Biochemist: The target is a thioesterase domain-containing protein: MRPTPPGPERFPAWTEEKLRIADTDLNGHINNGAIGALFEAGRGELLTEIAGLPQARAVAIALARVEIDYLRELHYPGRVRIGTFVARIGGSSFALQQGLFAGEACHAAALSVMVALDRETRRATAVPPALRAALERLQPP

The starting binder is a nanobody: QLQLVESGGGLVQAGGSMRLSCAASRNIDFFYIGWHRQAPGKQRELVAKISRGGTKYADSVKGRFTISRDNTKNTVYLQMNSLKVEDTAVYYCAAIMRIIYEFYWGQGTQVTVSS

In silico complex, binder last:
């Protein structure tokens, strides 16, 4: 049984993107790779909200896993919104839930696991306290 | 590694204009880039950001500030018009490497708006 995607009301953070004709596949749909890139833009733009925190410079944030559900076909042209919320926060990791919306319809959903890495050693490290606090504010109510 | 150098700050009268520059040591296409500011006694806040989907601005600067970029110079700009005393702050250019999310910012440039 497919999981129900989160409704748009669940998302505190939004990224707008313009669909591009170069992203269409041979079937006239926005291809799966492009959908992945749209979710990456949502993750990157969410992190700009917290990039000013001094403790962010001590870490890198790496994507460890992403799961994508393709729910509805997406067609050029148009604009989409990517909603992102922090679903869970672990010791050295956190999970992002995302939805890709055209209007009110959710076309794809993603769950990403992010890991904080020490910038010099490249090993998993604790999520810094200021970053953790900022991520907590990005959880749904 | 990415180095960011902000410039263009200084003293300006209310109602005036100023353009900040953020020179990057590498091609800026690989980064999410924004301008942040920190006023005395305040928390650092995002002012403007630029992505492929467009630009976004804090409500307090919308209509007065414009973020733009010149990829040939690896430079991001913040054009600030109709400046107000409350725009007084240190302005920081901050960047996040795409895909591998590493965070960078410069030393900041002071903007002081006098009445």
């Amino acid at each position: 049984m497919r999981p129900t995607p989160p409704g748009p009301e669940r998302f505190p953070a939004w990224t707008e993107e313009k669909l591009r004709i170069a992203d269409t596949d041979l079937n006239g749909h926005i291809n799966n790779g492009a959908i992945g890139a749209l979710f990456e833009a949502g993750r990157g733009e969410l992190l700009t909200e917290i990039a000013g925190l001094p403790q962010a410079r001590a870490v890198a944030i790496a994507l460890a896993r992403v799961e994508i559900d393709y729910l509805r076909e997406l067609h050029y042209p148009g604009r989409v919104r990517i909603g992102t919320f922090v679903a869970r926060i672990g010791g050295s990791s956190f999970a992002l839930q995302q939805g890709l919306f055209a209007g009110e319809a959710c076309h794809a959903a993603a769950l990403s696991v992010m890991v904080a890495l020490d910038r010099e050693t490249r090993r998993a490290t604790a999520v810094p306290p200021a970053l953790r606090a900022a991520l907590e504010r990005l959880q749904p109510p | 590694q990415l180095q960011l150098v902000e410039s263009g700050g200084g003293l300006v009268q209310a109602g005036g204009s100023m353009r900040l520059s953020c020179a990057a040591s590498r091609n800026i296409d690989f980064f999410y880039i924004g301008w942040h500011r920190q006023a005395p006694g305040k928390q650092r806040e995002l002012v403007a950001k630029i992505s492929r989907g467009g630009t976004k601005y804090a409500d307090s600067v919308k209509g007065r500030f414009t973020i733009s970029r010149d990829n040939t110079k690896n430079t991001v700009y913040l054009q600030m018009n109709s400046l107000k005393v409350e725009d007084t702050a240190v302005y920081y250019c901050a960047a996040i490497m795409r895909i591998i999310y590493e965070f960078y910012w410069g030393q900041g440039t002071q903007v002081t708006v006098s009445s």

Where do they meet?

Structural biologist: Mainly along the target helix carrying Glu40, Leu47 and Ala51, and the strand around Ile61, with Arg119 and Arg122 nearby. The binder's CDR3 loop supplies most contacts. Numbering is sequential along each chain, not an antibody scheme. All structures here are modelled, and binding effects are predicted from them rather than measured.

Biochemist: The first trial combines Tyr32Trp in CDR1 with Ile100Pro and Phe103Trp in CDR3. Tyr32 hydrogen-bonds to target Glu40, Ile100 grazes the surface, and Phe103 rests against target Leu47, Ala51 and Ile61. Can this variant out-bind the start?

Structural biologist: No, it is predicted to fall short. Pro100 meets target Ala60 and Ala62, but Trp32 shifts to target Thr48 and Trp103 loses target Leu47 and Ile61. Poorer hydrophobic packing may contribute.

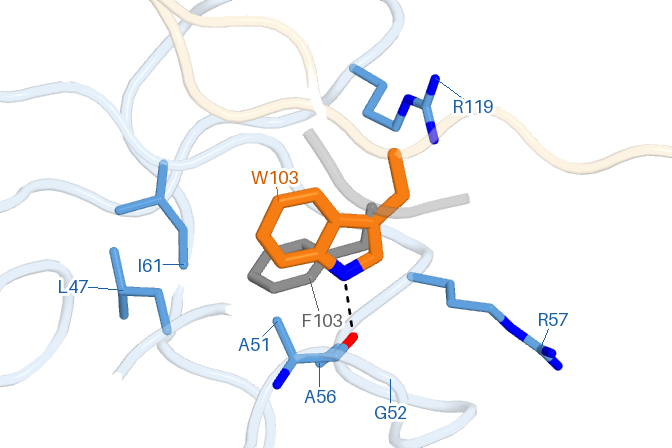
Phe103Trp, with the old side chain gray, the new one orange, and target residues including Leu47, Ala51 and Ile61 blue. Only one of the repeated predictions is pictured each time, with dashes for its possible hydrogen bonds; some don't hold up in repeat predictions, and the text doesn't count them.

Biochemist: Is Tyr32Trp with Tyr101Phe harmful or helpful? In CDR3, Tyr101 hydrogen-bonds to target Glu40 and Arg43.

Structural biologist: Very harmful, the predictions suggest. Phe101 keeps its backbone pairing with target Ile61, but removing both hydroxyls costs hydrogen bonds around target Glu40, which probably matter in this background.

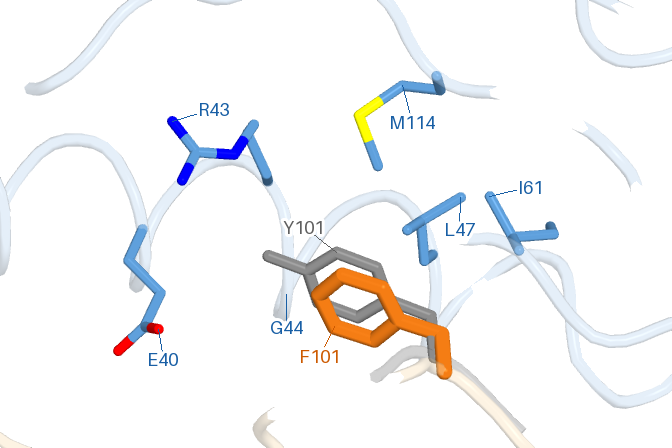
Tyr101Phe beside target Glu40, Arg43 and Ile61.

Biochemist: With Lys49Gln, Ile99Pro and Phe103Met, do we lose affinity? CDR2's Lys49 forms a salt bridge with target Glu49, and Ile99's backbone bonds to target Glu40.

Structural biologist: Yes, predicted affinity falls. Both interactions disappear, plausibly because glutamine lacks charge and proline lacks a backbone NH. Met103 reaches only target Thr48 and Ala51.

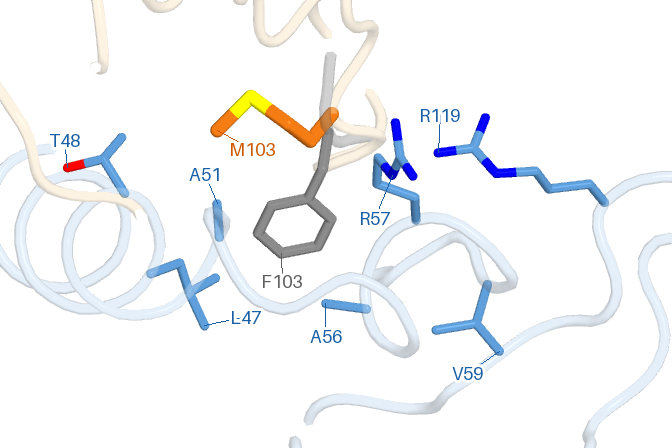
Phe103Met near target Leu47, Thr48 and Ala51.

Biochemist: Characterise the effect of Arg52Tyr, Ile96Val and Phe103Trp. CDR2's Arg52 skims target Glu17 and Arg20, while CDR3's Ile96 contacts target Leu47, Thr48 and Ala51.

Structural biologist: Unfavourable: modelled binding suffers. Tyr52 settles against target Ala37 and Leu38 and bonds to Asp23, but the shorter Val96 nearly loses contact and Trp103 misses target Ile61. Those losses may outweigh the gain.

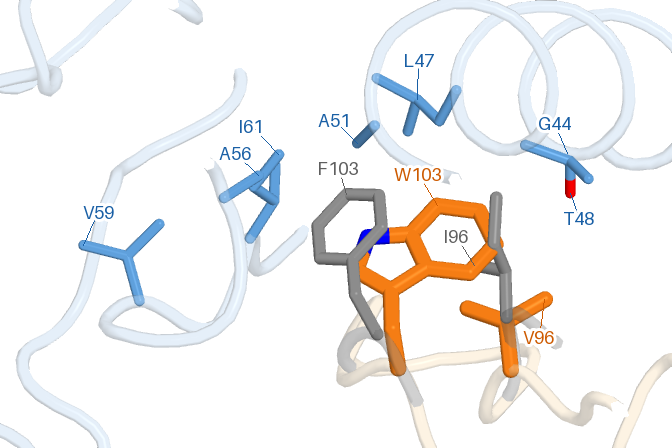
Phe103Trp and Ile96Val facing target Leu47, Thr48 and Ala51.

Biochemist: Can Tyr32Trp with just Phe103Trp, enlarging two rings that lie against the target helix, out-bind the start?

Structural biologist: No, it falls far short in the prediction. No reliable pose emerges, so contacts cannot explain why.

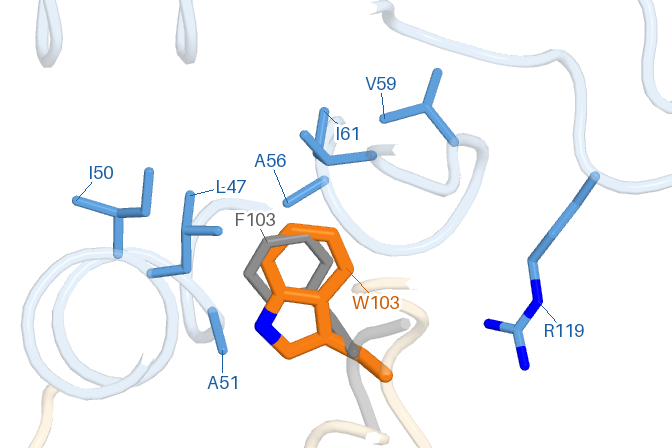
Phe103Trp with target Leu47, Ala51 and Ile61.

Biochemist: Is Tyr101Phe with Phe103Trp harmful or helpful? Both original rings touch target Leu47 and Ile61.

Structural biologist: Strongly harmful, by computation. The binder's placement is too uncertain to suggest a cause.

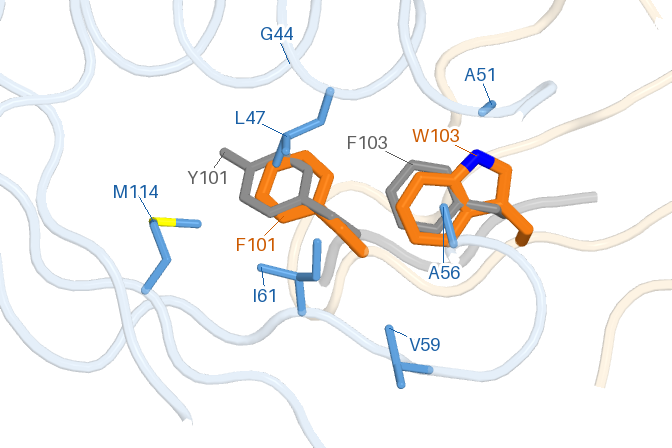
Tyr101Phe and Phe103Trp with target Leu47, Ile61 and Met114.

Biochemist: Ile99Arg and Phe103Asp put charges where the binder touches target Glu40 and Leu47, respectively. Do we lose affinity?

Structural biologist: Yes, expected affinity falls sharply, and the start remains the current lead. There is no dependable pose, though aspartate would plausibly suit that hydrophobic patch poorly.

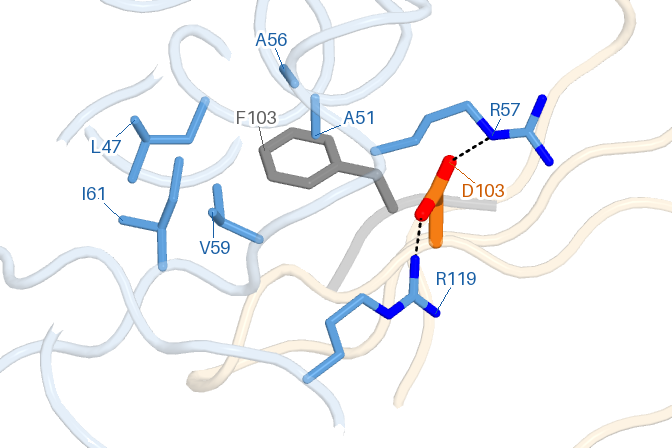
Phe103Asp with target Leu47, Ala51 and Ile61.

Biochemist: Characterise Arg52Tyr, Tyr101Phe and Phe103Trp together. They replace the loosely engaged arginine and both rings over target Leu47.

Structural biologist: Favourable: predicted binding improves, making this the current lead. Tyr52 hydrogen-bonds to target Asp23 and Arg20 and covers Ala37 and Leu38. Phe101 stays against the helix, and Trp103 bonds to target Thr48 while retaining Leu47 and Ile61. The same CDR3 pair fares badly alone, so Arg52Tyr makes the difference here, perhaps as a second anchor. It is not sufficient in the Ile96Val combination, however.

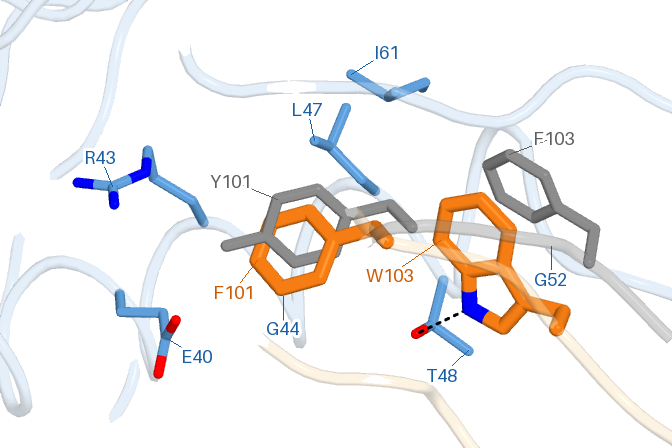
Tyr101Phe and Phe103Trp beside target Glu40, Leu47 and Thr48.

Biochemist: Can adding Lys49Arg, Ile100Arg and Trp103Tyr beat that lead? Lys49 now pairs with target Glu45, Ile100 touches target Ala62, and Trp103 bonds to target Thr48.

Structural biologist: No, it is predicted to fall far short. Arg49 keeps the salt bridge, but Arg100 approaches target Arg122, and Tyr103 loses target Leu47 and Thr48. Charge repulsion and reduced packing are both plausible causes.

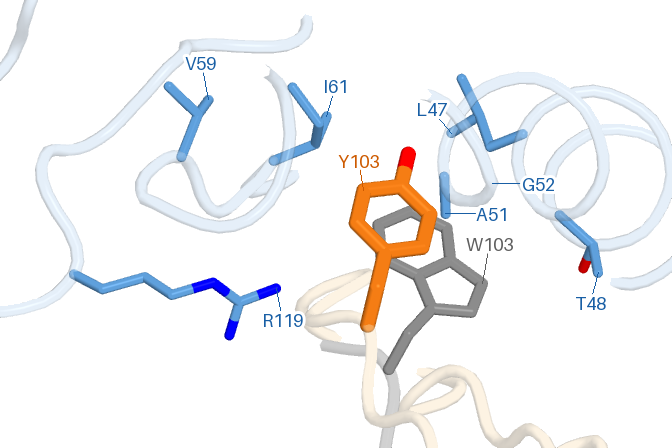
Trp103Tyr near target Leu47, Thr48 and Ile61.

Biochemist: Are Ile28Leu, Tyr32Trp and Ile33Val in CDR1 harmful or helpful? Of these residues, only Tyr32 has a steady contact, bonding to target Glu40.

Structural biologist: Helpful, according to the model, and all three carry forward. Trp32 lies against target Glu40 and Ala41. It appears in losing variants earlier, so its fit may depend on its surroundings. Leu28 and Val33 make no steady contact but could shape the loop, so credit cannot be assigned.

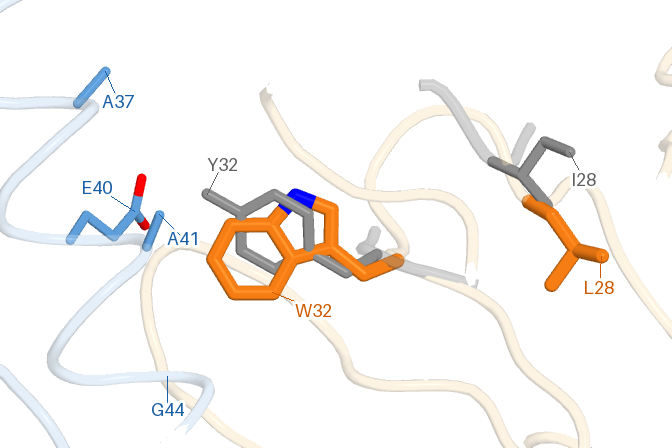
Tyr32Trp and Ile28Leu, shown with target Glu40, Ala41 and Gly44.

Biochemist: If we make Arg98Lys and Ile100Glu in CDR3, do we lose affinity? Arg98 forms a salt bridge with target Glu40, and Ile100 contacts target Ala62 and Leu117.

Structural biologist: Yes, computed affinity drops steeply. Glu100 gains a salt bridge to target Arg122 but loses Leu117, while Lys98 scarcely reaches target Glu40. Keeping the positive charge may not replace arginine's reach and geometry.

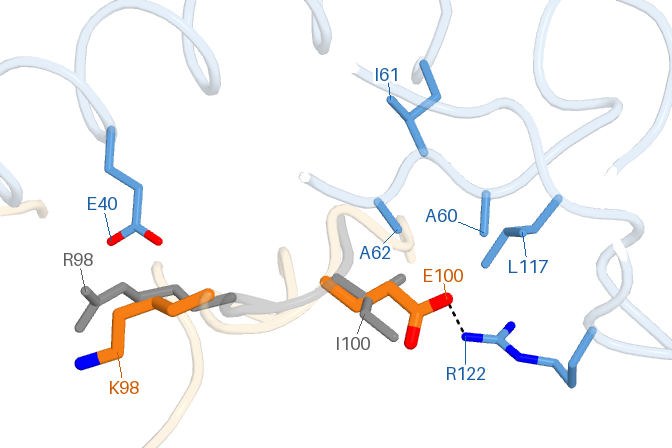
Ile100Glu and Arg98Lys with target Glu40, Leu117 and Arg122.

Biochemist: Characterise the reversions Leu28Ile, Tyr52Arg and Phe101Tyr. Leu28 has no steady partner, Tyr52 covers target Ala37 and Leu38, and Phe101 touches target Glu40, Arg43 and Leu47.

Structural biologist: Very unfavourable: modelled binding suffers. Arg52 forms salt bridges with target Glu17 and Asp23, but gives up packing and sits near the like-charged Arg20. Tyr101 does not recover its original side-chain hydrogen bonds. Either could contribute.

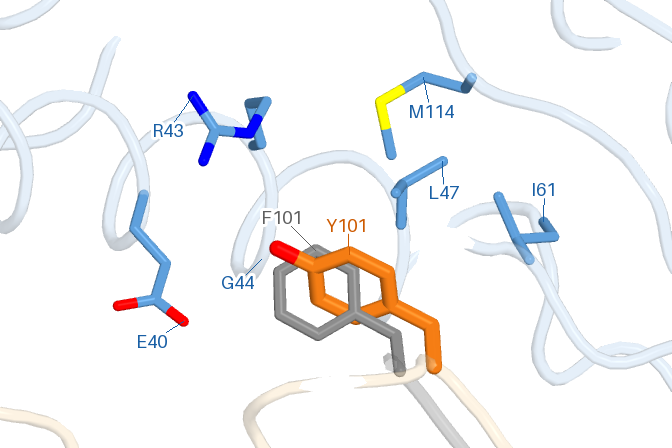
Phe101Tyr beside target Glu40, Arg43 and Met114.

Biochemist: Can Tyr52Arg with Trp103Phe out-bind the current lead? The outgoing rings bond to target Asp23 and Thr48, respectively.

Structural biologist: No, its predicted binding falls far short. Arg52 pairs with target Asp23 but again neighbours Arg20, and Phe103 loses target Thr48, Gly52 and Ile61. Both anchors probably weaken.

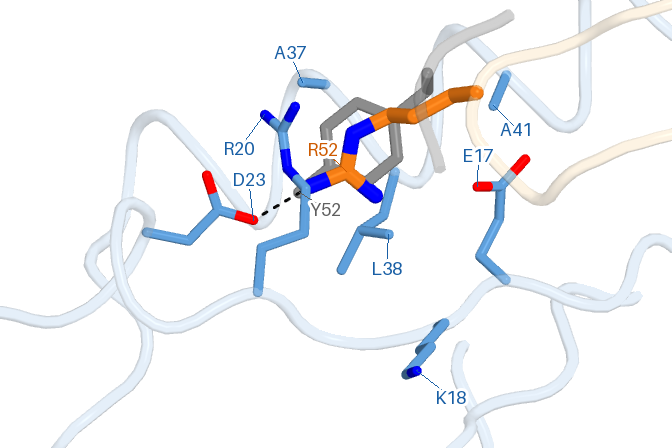
Tyr52Arg among target Arg20, Asp23 and Leu38.

Biochemist: Is Ile100Pro with Glu102Asp harmful or helpful? Ile100 touches target Ala62 and Leu117, while Glu102 bridges target Arg119 and Arg122.

Structural biologist: Helpful, the prediction says, and this becomes the current lead. Pro100 adds contact with target Ala60, and the shorter Asp102 keeps both salt bridges. The pair may reduce flexibility in a loop that already fits, although neither is tested alone and Pro100 also appears in the losing first trial.

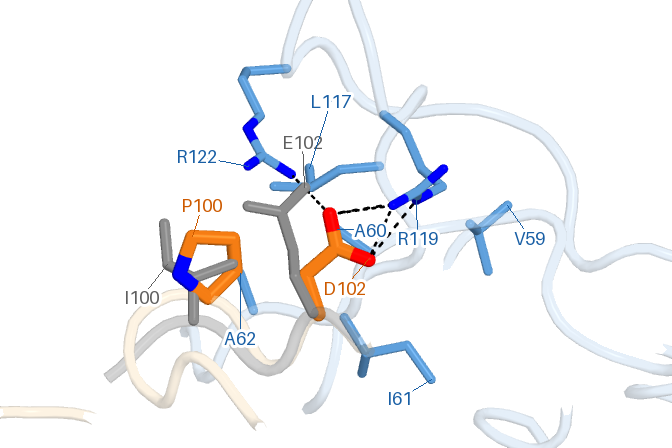
Glu102Asp and Ile100Pro with target Ala60, Arg119 and Arg122.

Biochemist: With Asp102Pro and Trp103Phe, do we lose affinity? Asp102 holds those target arginines, and Trp103 spans target Leu47, Thr48 and Ile61.

Structural biologist: Yes, predicted affinity falls heavily, so the lead stands. Removing the charge and shrinking the ring could both hurt, but there is no trustworthy pose to confirm that.

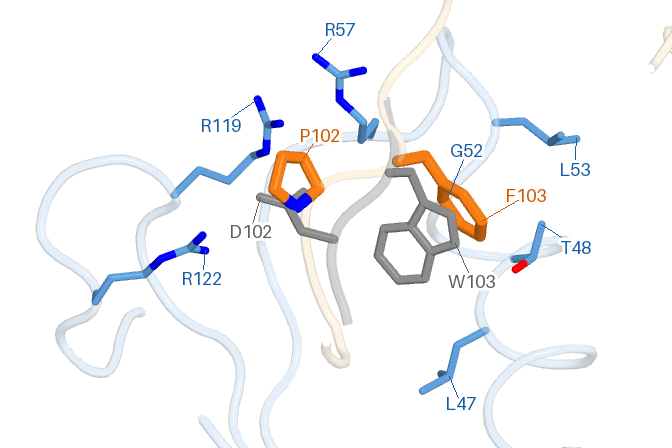
Trp103Phe and Asp102Pro laid onto the earlier design's pose, with target Thr48, Arg119 and Arg122.

Biochemist: Which design is best overall?

Structural biologist: The one carrying Ile28Leu, Tyr32Trp, Ile33Val, Arg52Tyr, Ile100Pro, Tyr101Phe, Glu102Asp and Phe103Trp: QLQLVESGGGLVQAGGSMRLSCAASRNLDFFWVGWHRQAPGKQRELVAKISYGGTKYADSVKGRFTISRDNTKNTVYLQMNSLKVEDTAVYYCAAIMRIPFDWYWGQGTQVTVSS

It is predicted to bind far better than the start, with a confidently modelled interface.

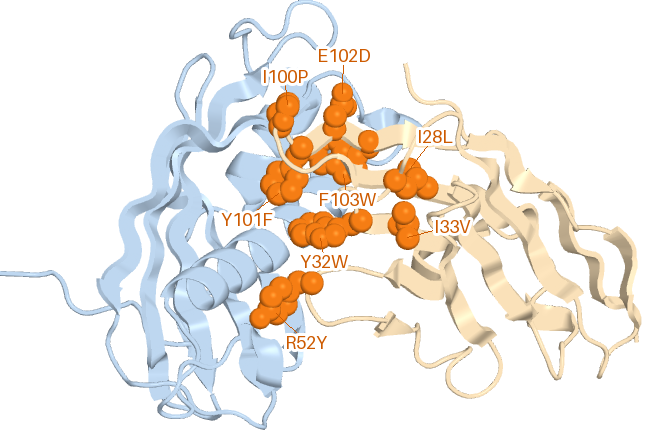
The final complex, with the target pale blue, the binder pale orange and the changed side chains as orange spheres.

Biochemist: What does this target want from a binder?

Structural biologist: The predictions favour an aromatic CDR3 core. Phe101 covers the target helix while its backbone pairs with target Ile61, and Trp103 spans target Leu47 to Gly52. That pair succeeds only alongside Tyr52, which combines packing with a hydrogen bond to target Asp23.

Around the core, they favour Arg98 opposite target Glu40, an acid at binder position 102 facing target Arg119 and Arg122, and a nonpolar residue such as proline at binder position 100. Trp32 fits once the other aromatics are in place.

They disfavour combinations that put charge at binder positions 100 or 103, shorten Ile96, shrink Trp103 or restore Arg52. Because several retained substitutions also occur in losing variants, these preferences are best applied together.